# Substitutions in a helical minibinder against RimM

Target, ribosome maturation factor RimM from Chromatiales: MTASTGPVDPVVIAQLGRPYGIKGWVWLQVFTRPVDNIKRYREVYLRDDRGQARPARIEKLTVHPKGVTAKFAGVEDRTAVEQLGRAEIVVGRDALPPTGPEEYYWRDLIGCEVVHVSGQTLGQVRDMLETGANDVLVVDGDRERLIPFLPDDVIRGVDLDARRIEVDWDPEF

Starting design, a 71-residue minibinder: QSFFERTEELIDRLLARFGDRMTARQRKLFAAQVRIMAYQEGVAEVEREFRDESTFLRILGKLEESDRRRQ

Structure prediction before any mutation:
């Protein structure tokens, strides 16, 4: 039996992208919201595409205008970064801070049905975009809609059990 | 200068022109819409769209309607 080397009840908080430079830095696609919450996670797991997770430690993390880069302990050059591939950064749900319902992870939102406060169904979340200061839901319905993920102001409710998001964003935007 | 930096600079200029005609909530939502527009069309195209007030007034109207629903 393959031993479980990953956390209990894993939550994906980021995914590795391309190498950044030659000294072991790597671009991250960050799934935490706010994005800066990624800075709180030092002891994490890297999960490969086969589902095997290994402990890892984030030594440094830099938020750039173009995105986020990270440096993992023991990953010292581009070849080592390339060997990590597109691994996911995961933590156990117990490691998540005790936060209100306003913090959601991108993977939890994909596939949710989006409904306007008027009752109009707008479609399903296909993806999330980062536009700098805030994230945006990419909603796939009768047409593609981009809806800012701004808790309370735009996002009126998220029910992950029902897979449903209620929004107050004009459907004709 | 990055795309995101150019977008935020555009927003700063638009808020300097129009911000006193909006509430704090409306300014936040206006900025969010401008970010979407910049992503879709590019910063230069969006800046051109705001040269007269028609685009601003259309967006403000939608934000005012949202405000009325919350009262």

The target site combined nonpolar residues (L129, V136, L146, P148, W169, F173) with acidic loop residues (D152, D153, D168, D170, E172). The binder faced it mainly with helices 2 and 4. All structures and binding effects described here were computed, and none was measured. Residues belong to the binder unless assigned to the target.

## 1. R69→N

R69, in helix 4, lay against target V117 and formed a salt bridge with target D168. The R69→N variant was predicted to bind about as well as the starting design, which remained the running best. The binder adopted another pose, with N69 only grazing target L28, Q29 and K66 to V68, so the tie said little about the original salt bridge.

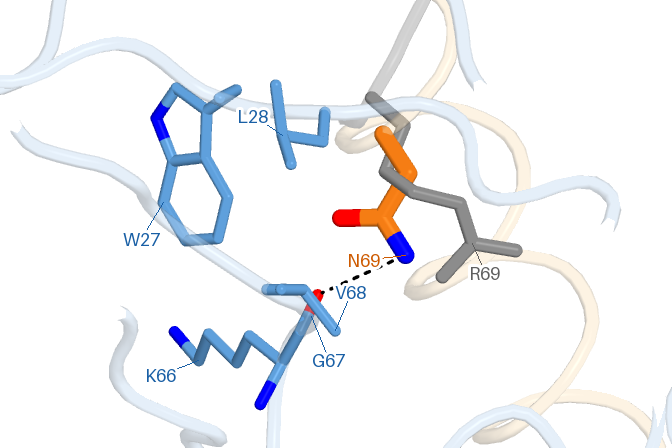
R69→N near target W27, L28 and K66 to V68, with the old binder overlaid on the new pose (old side chain gray, new orange, target blue). Throughout, dashed lines are the polar contacts of just the one model drawn; some don't hold up in repeat predictions, and the text doesn't count them.

## 2. I36→Y + R69→E

I36, in helix 2, nestled among target V136, L146 and P148, while R69 paired with target D168. Modeling suggested that the binder lost much of its affinity. No reliable pose emerged. Tyrosine may have crowded the nonpolar patch, or glutamate may have repelled the aspartate.

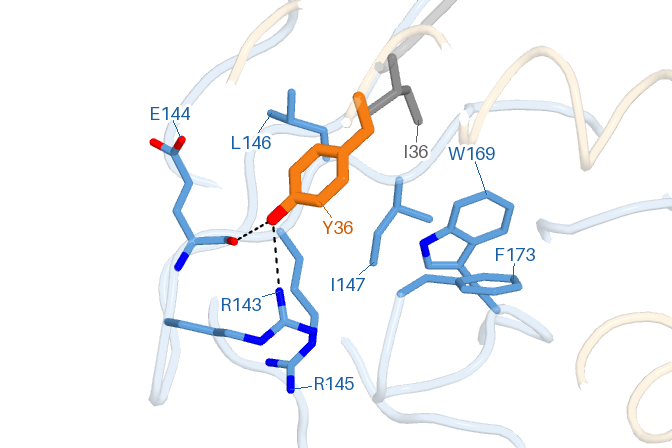
I36→Y beside target R143 to I147, W169 and F173.

## 3. Q33→P + I36→V

In helix 2, Q33 rested on target W169 and F173, and I36 on target V136, L146 and P148. The computed outcome was a less stable complex. P33 kept both partners, while V36 exchanged target V136 for W169. R25 lost its bonds to target D153, and R35 its hydrogen bond to target N134. Proline may have distorted the helix, although the smaller valine could also have contributed.

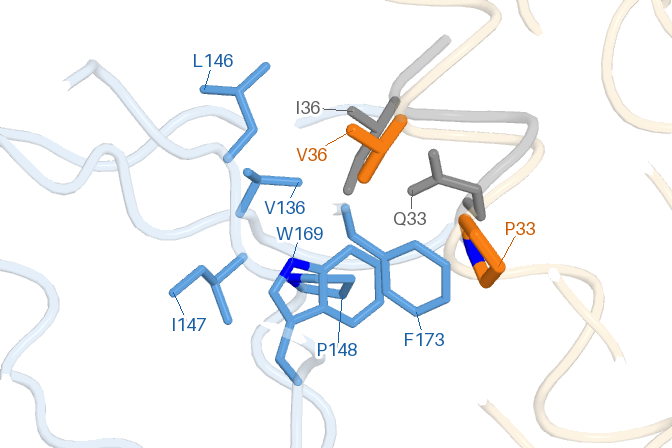
Q33→P + I36→V with target V136, L146 to P148, W169 and F173.

## 4. L29→V + Q33→R

L29, in helix 2, lightly brushed target L150, D153, V154 and W169, and Q33 touched target W169 and F173. The pair was expected to weaken binding. In a changed pose, both new residues met target T131, and R33 also reached target A133. Leaving the aromatic residues may have been costly.

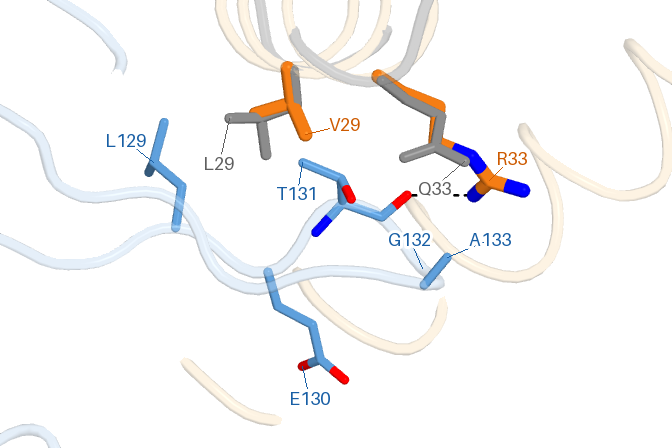
L29→V + Q33→R near target L129 to A133, with the old binder overlaid on the new pose.

## 5. L63→F

L63, in helix 4, made only marginal contact with target F173. The L63→F variant was predicted to be a better binder and became the running best. F63 lay against both target W169 and F173, and L29 also settled against that tryptophan. The larger, flat ring probably filled space that leucine had left open.

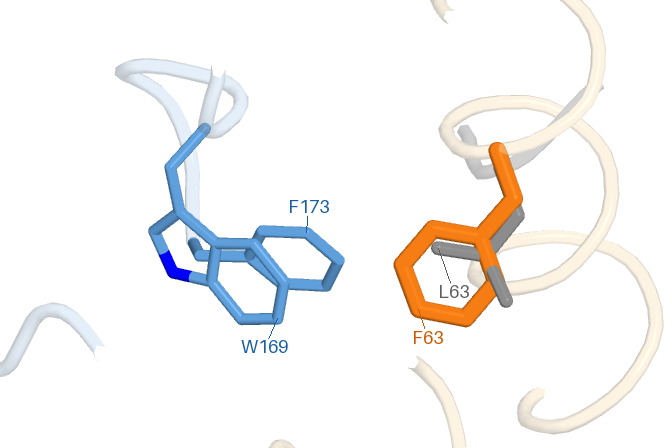
L63→F beside target W169 and F173.

## 6. A32→L + R69→S

A32, in helix 2, touched target P148, and R69 contacted target V117 and D168. Modeling suggested that the binder roughly retained its affinity, and the running best stood. The pose changed, placing L32 against target V136, L146 and W169 and leaving S69 barely within reach of target K66. New nonpolar contact may have offset the lost salt bridge.

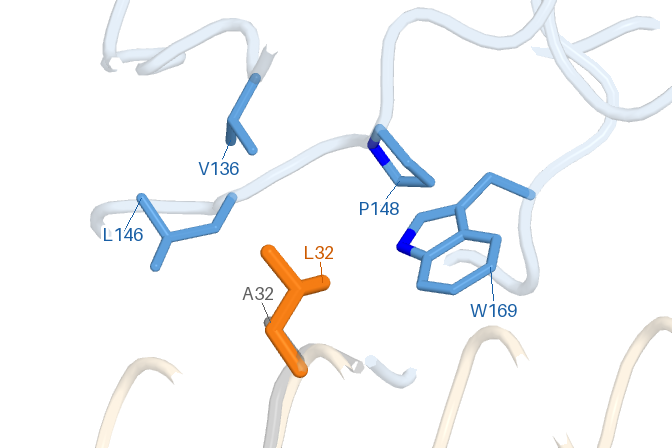
A32→L with target V136, L146, P148 and W169, the old binder overlaid on the new pose.

## 7. E65→Q + R70→I

In helix 4, E65 sat near the like-charged target D170. R70, although close to target R156, formed a salt bridge with target D152 and a hydrogen bond to its backbone. The computed outcome was a strongly destabilized complex, for which no dependable pose was found. Losing the bonds of R70 plausibly outweighed any relief of repulsion, but neither substitution was tested alone.

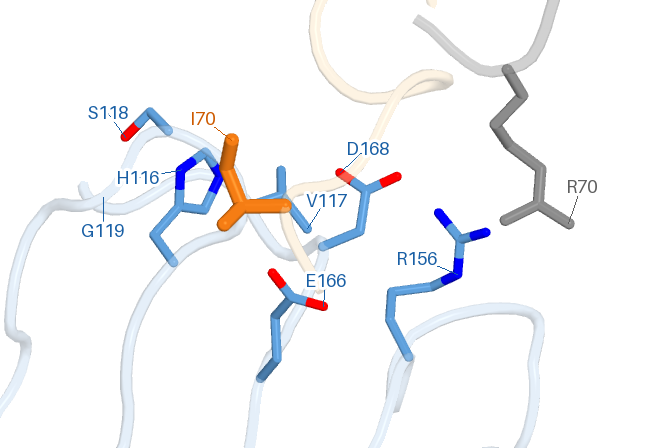
R70→I near target H116 to G119, R156, E166 and D168, with the variant overlaid on the earlier pose.

## 8. R25→K + A32→V

R25, in helix 2, bound target D153 through a salt bridge and a backbone hydrogen bond, while A32 touched target P148. The pair was expected to weaken binding greatly. The binder shifted, leaving K25 without a lasting partner and V32 against target V136 and L146. Lysine may not have reproduced the bonding geometry of arginine, or the branched valine may have displaced the helix.

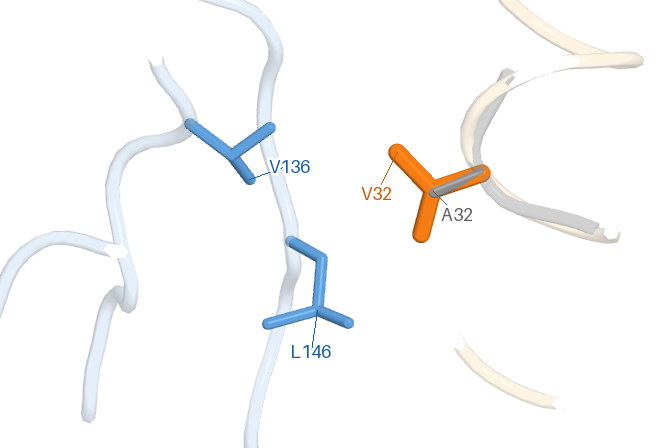
A32→V beside target V136 and L146, with the old binder overlaid on the new pose.

## 9. F4→K + Q40→Y

F4, in helix 1, touched target T131, and Q40, in helix 2, touched target L146. The variant was predicted to be a worse binder than the running best. Both contacts survived and Y40 added a hydrogen bond to target E144, but I36 lost target V136. The added bond may not have compensated for looser nonpolar packing.

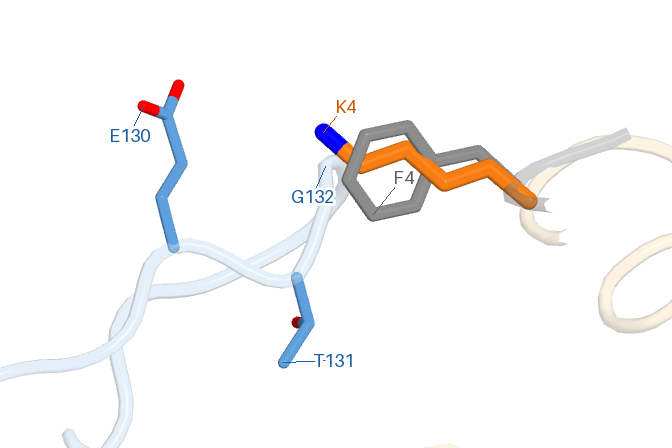
F4→K beside target E130, T131 and G132.

## 10. R58→D

R58, in helix 4, had no persistent contact with the target. Modeling suggested that the binder lost much of its affinity upon R58→D. The pose changed, and D58 likewise found no partner. Direct contacts did not explain the loss, though the charge reversal may have disfavored an acidic site or unsettled the helix.

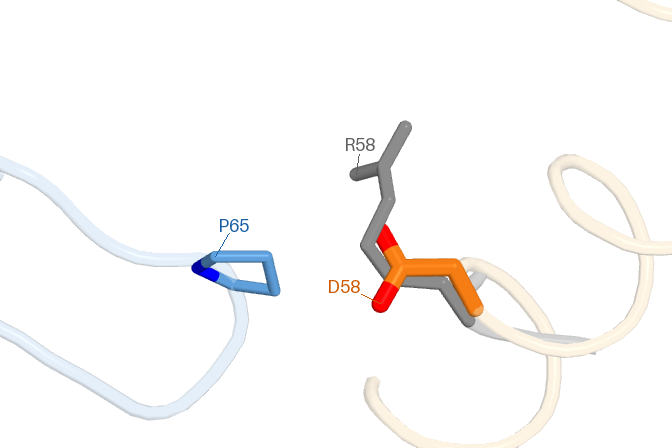
R58→D near target P65, with the old binder overlaid on the new pose.

## 11. Q33→N

Q33 lay against target W169 and F173. The computed outcome of shortening it to asparagine was a much less stable complex. N33 still touched both rings, and R70 gained contact with target R156, so the contacts offered no clear explanation. Asparagine may have covered the rings less well or suited the helix poorly.

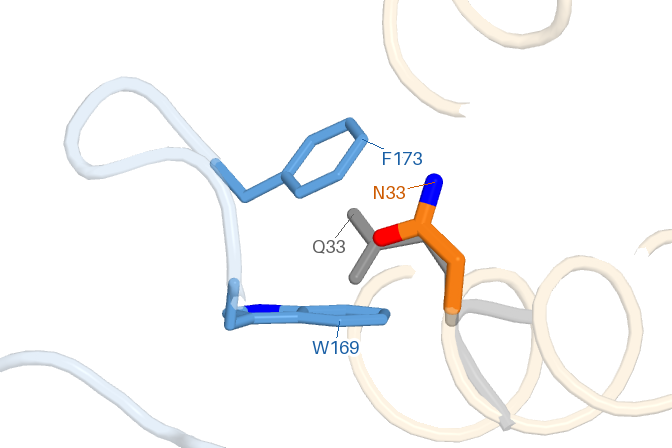
Q33→N beside target W169 and F173.

## 12. Q33→R

Q33, the neighbor of target W169 and F173, was next lengthened to arginine. This was expected to leave binding essentially unchanged, and the running best was kept. R33 touched both rings, K62 gained a salt bridge with target E172, and L29 lost target W169. A long, helix-compatible side chain seemed sufficient here. The loss in design 4 may therefore have involved L29→V, although that design also lacked F63.

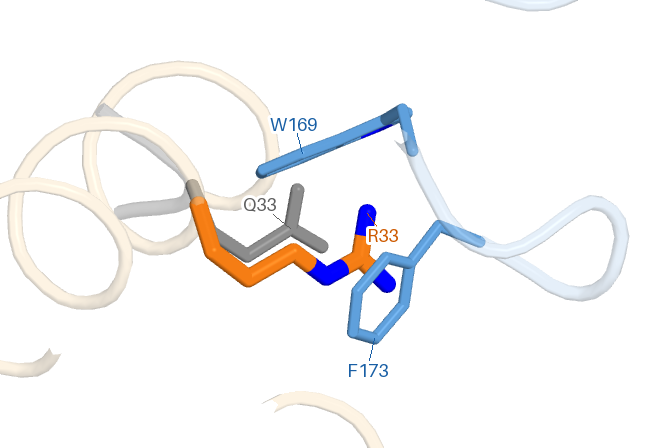
Q33→R beside target W169 and F173.

## 13. F4→Y + K62→V

F4 touched target T131, while K62, in helix 4, lay along target D170 and F173 and paired with the aspartate. The variant was predicted to be a far worse binder. It docked differently, with Y4 on target F173 and V62 on target G132. Removing the lysine's charge and reach was a plausible cause, but was not isolated.

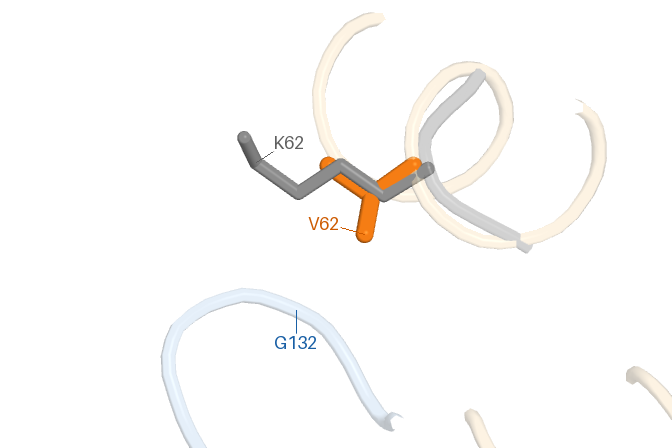
K62→V near target G132, with the old binder overlaid on the new pose.

## 14. F63→H

F63 rested against target W169 and F173. Modeling suggested that the binder lost much of its affinity upon F63→H, and no trustworthy pose remained. Since even leucine had supported a pose, the polarity of histidine was probably the difficulty.

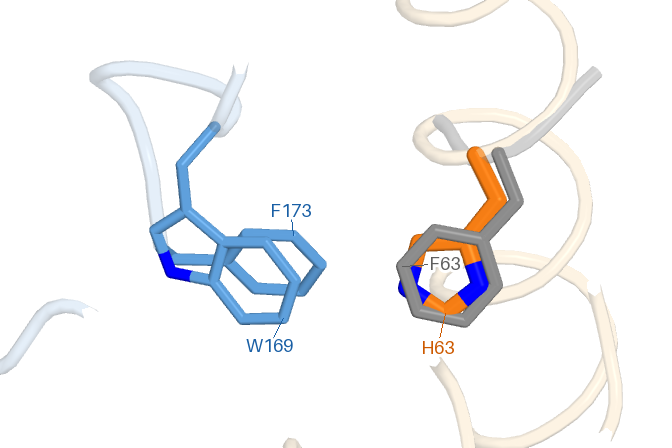
F63→H beside target W169 and F173, with the variant overlaid on the earlier pose.

## 15. R25→E

R25 held target D153 by both side chain and backbone. The computed outcome of R25→E was severe destabilization of the complex. The binder moved, and E25 made no lasting contact. Repulsion from the aspartate was a likely factor, although design 8 hinted that positive charge alone might not suffice.

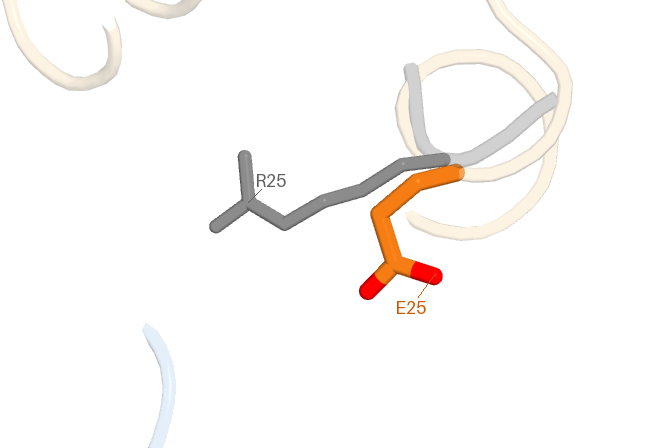
R25→E, with the old binder overlaid on the new pose and no target residue close enough to draw.

## 16. F18→Y + S66→K

F18, in helix 1, had no regular target contact, and S66, in helix 4, hydrogen-bonded to target D168. The pair was expected to strengthen binding, and this design became the running best. K66 lay along target D168, formed a salt bridge with it, and hydrogen-bonded to the backbones of target D153 and D168. Y18 stayed out of contact, while R25 lost its backbone hydrogen bond and R69 its contact with target V117. A long cation suited these acidic loops, but a contribution from Y18 could not be excluded.

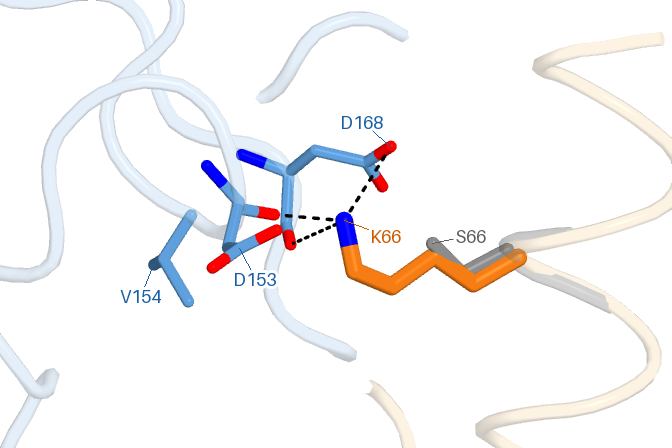
S66→K among target D153, V154 and D168.

## 17. R58→D + K66→S

R58 had no stable partner, whereas K66 linked target D153 and D168. The variant was predicted to be a far worse binder than the running best. In its altered pose, D58 remained out of contact and S66 only skimmed target E130. Because R58→D alone had caused a large predicted loss, this result did not establish the value of K66.

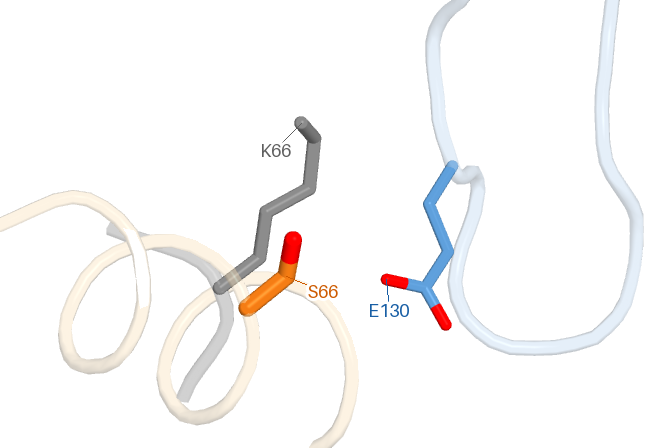
K66→S near target E130, with the old binder overlaid on the new pose.

## What the predictions favored

The best design overall was design 16, carrying F18→Y + L63→F + S66→K. It had a confidently modeled interface and was predicted to bind far better than the starting design.

Final sequence: QSFFERTEELIDRLLARYGDRMTARQRKLFAAQVRIMAYQEGVAEVEREFRDESTFLRILGKFEEKDRRRQ

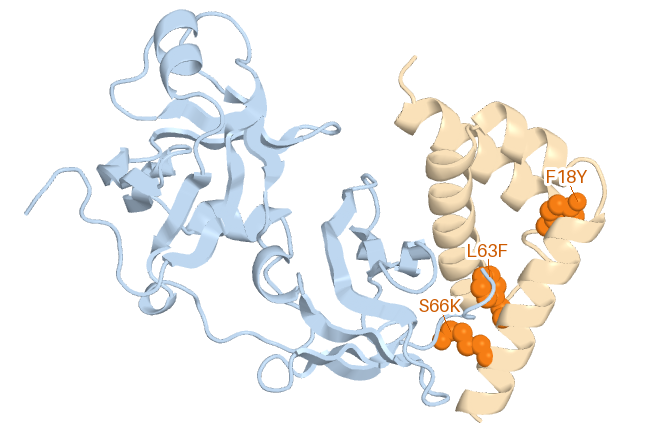
The final complex, with the target pale blue, the binder pale orange and the side chains that differ from the start as orange spheres.

The predictions favored a nonpolar center bordered by long, positive side chains. Target W169 and F173 were best served by phenylalanine at binder position 63 and glutamine or arginine at 33, supported by L29 and I59. A32, I36 and Y39 covered target L129, V136, L146 and P148, and no design that changed 32 or 36 did better. Around this center, R25 and K28 paired with target D153, K62 with target D170, K66 and R69 with target D168, and R70 with target D152.

The clearest substitutions to avoid were histidine at 63, asparagine at 33, and acidic residues at 25 or 58, although 58 made no steady contact. Proline at 33, tyrosine at 36 and loss of charge at 62 or 70 were also disfavored, but only in paired substitutions.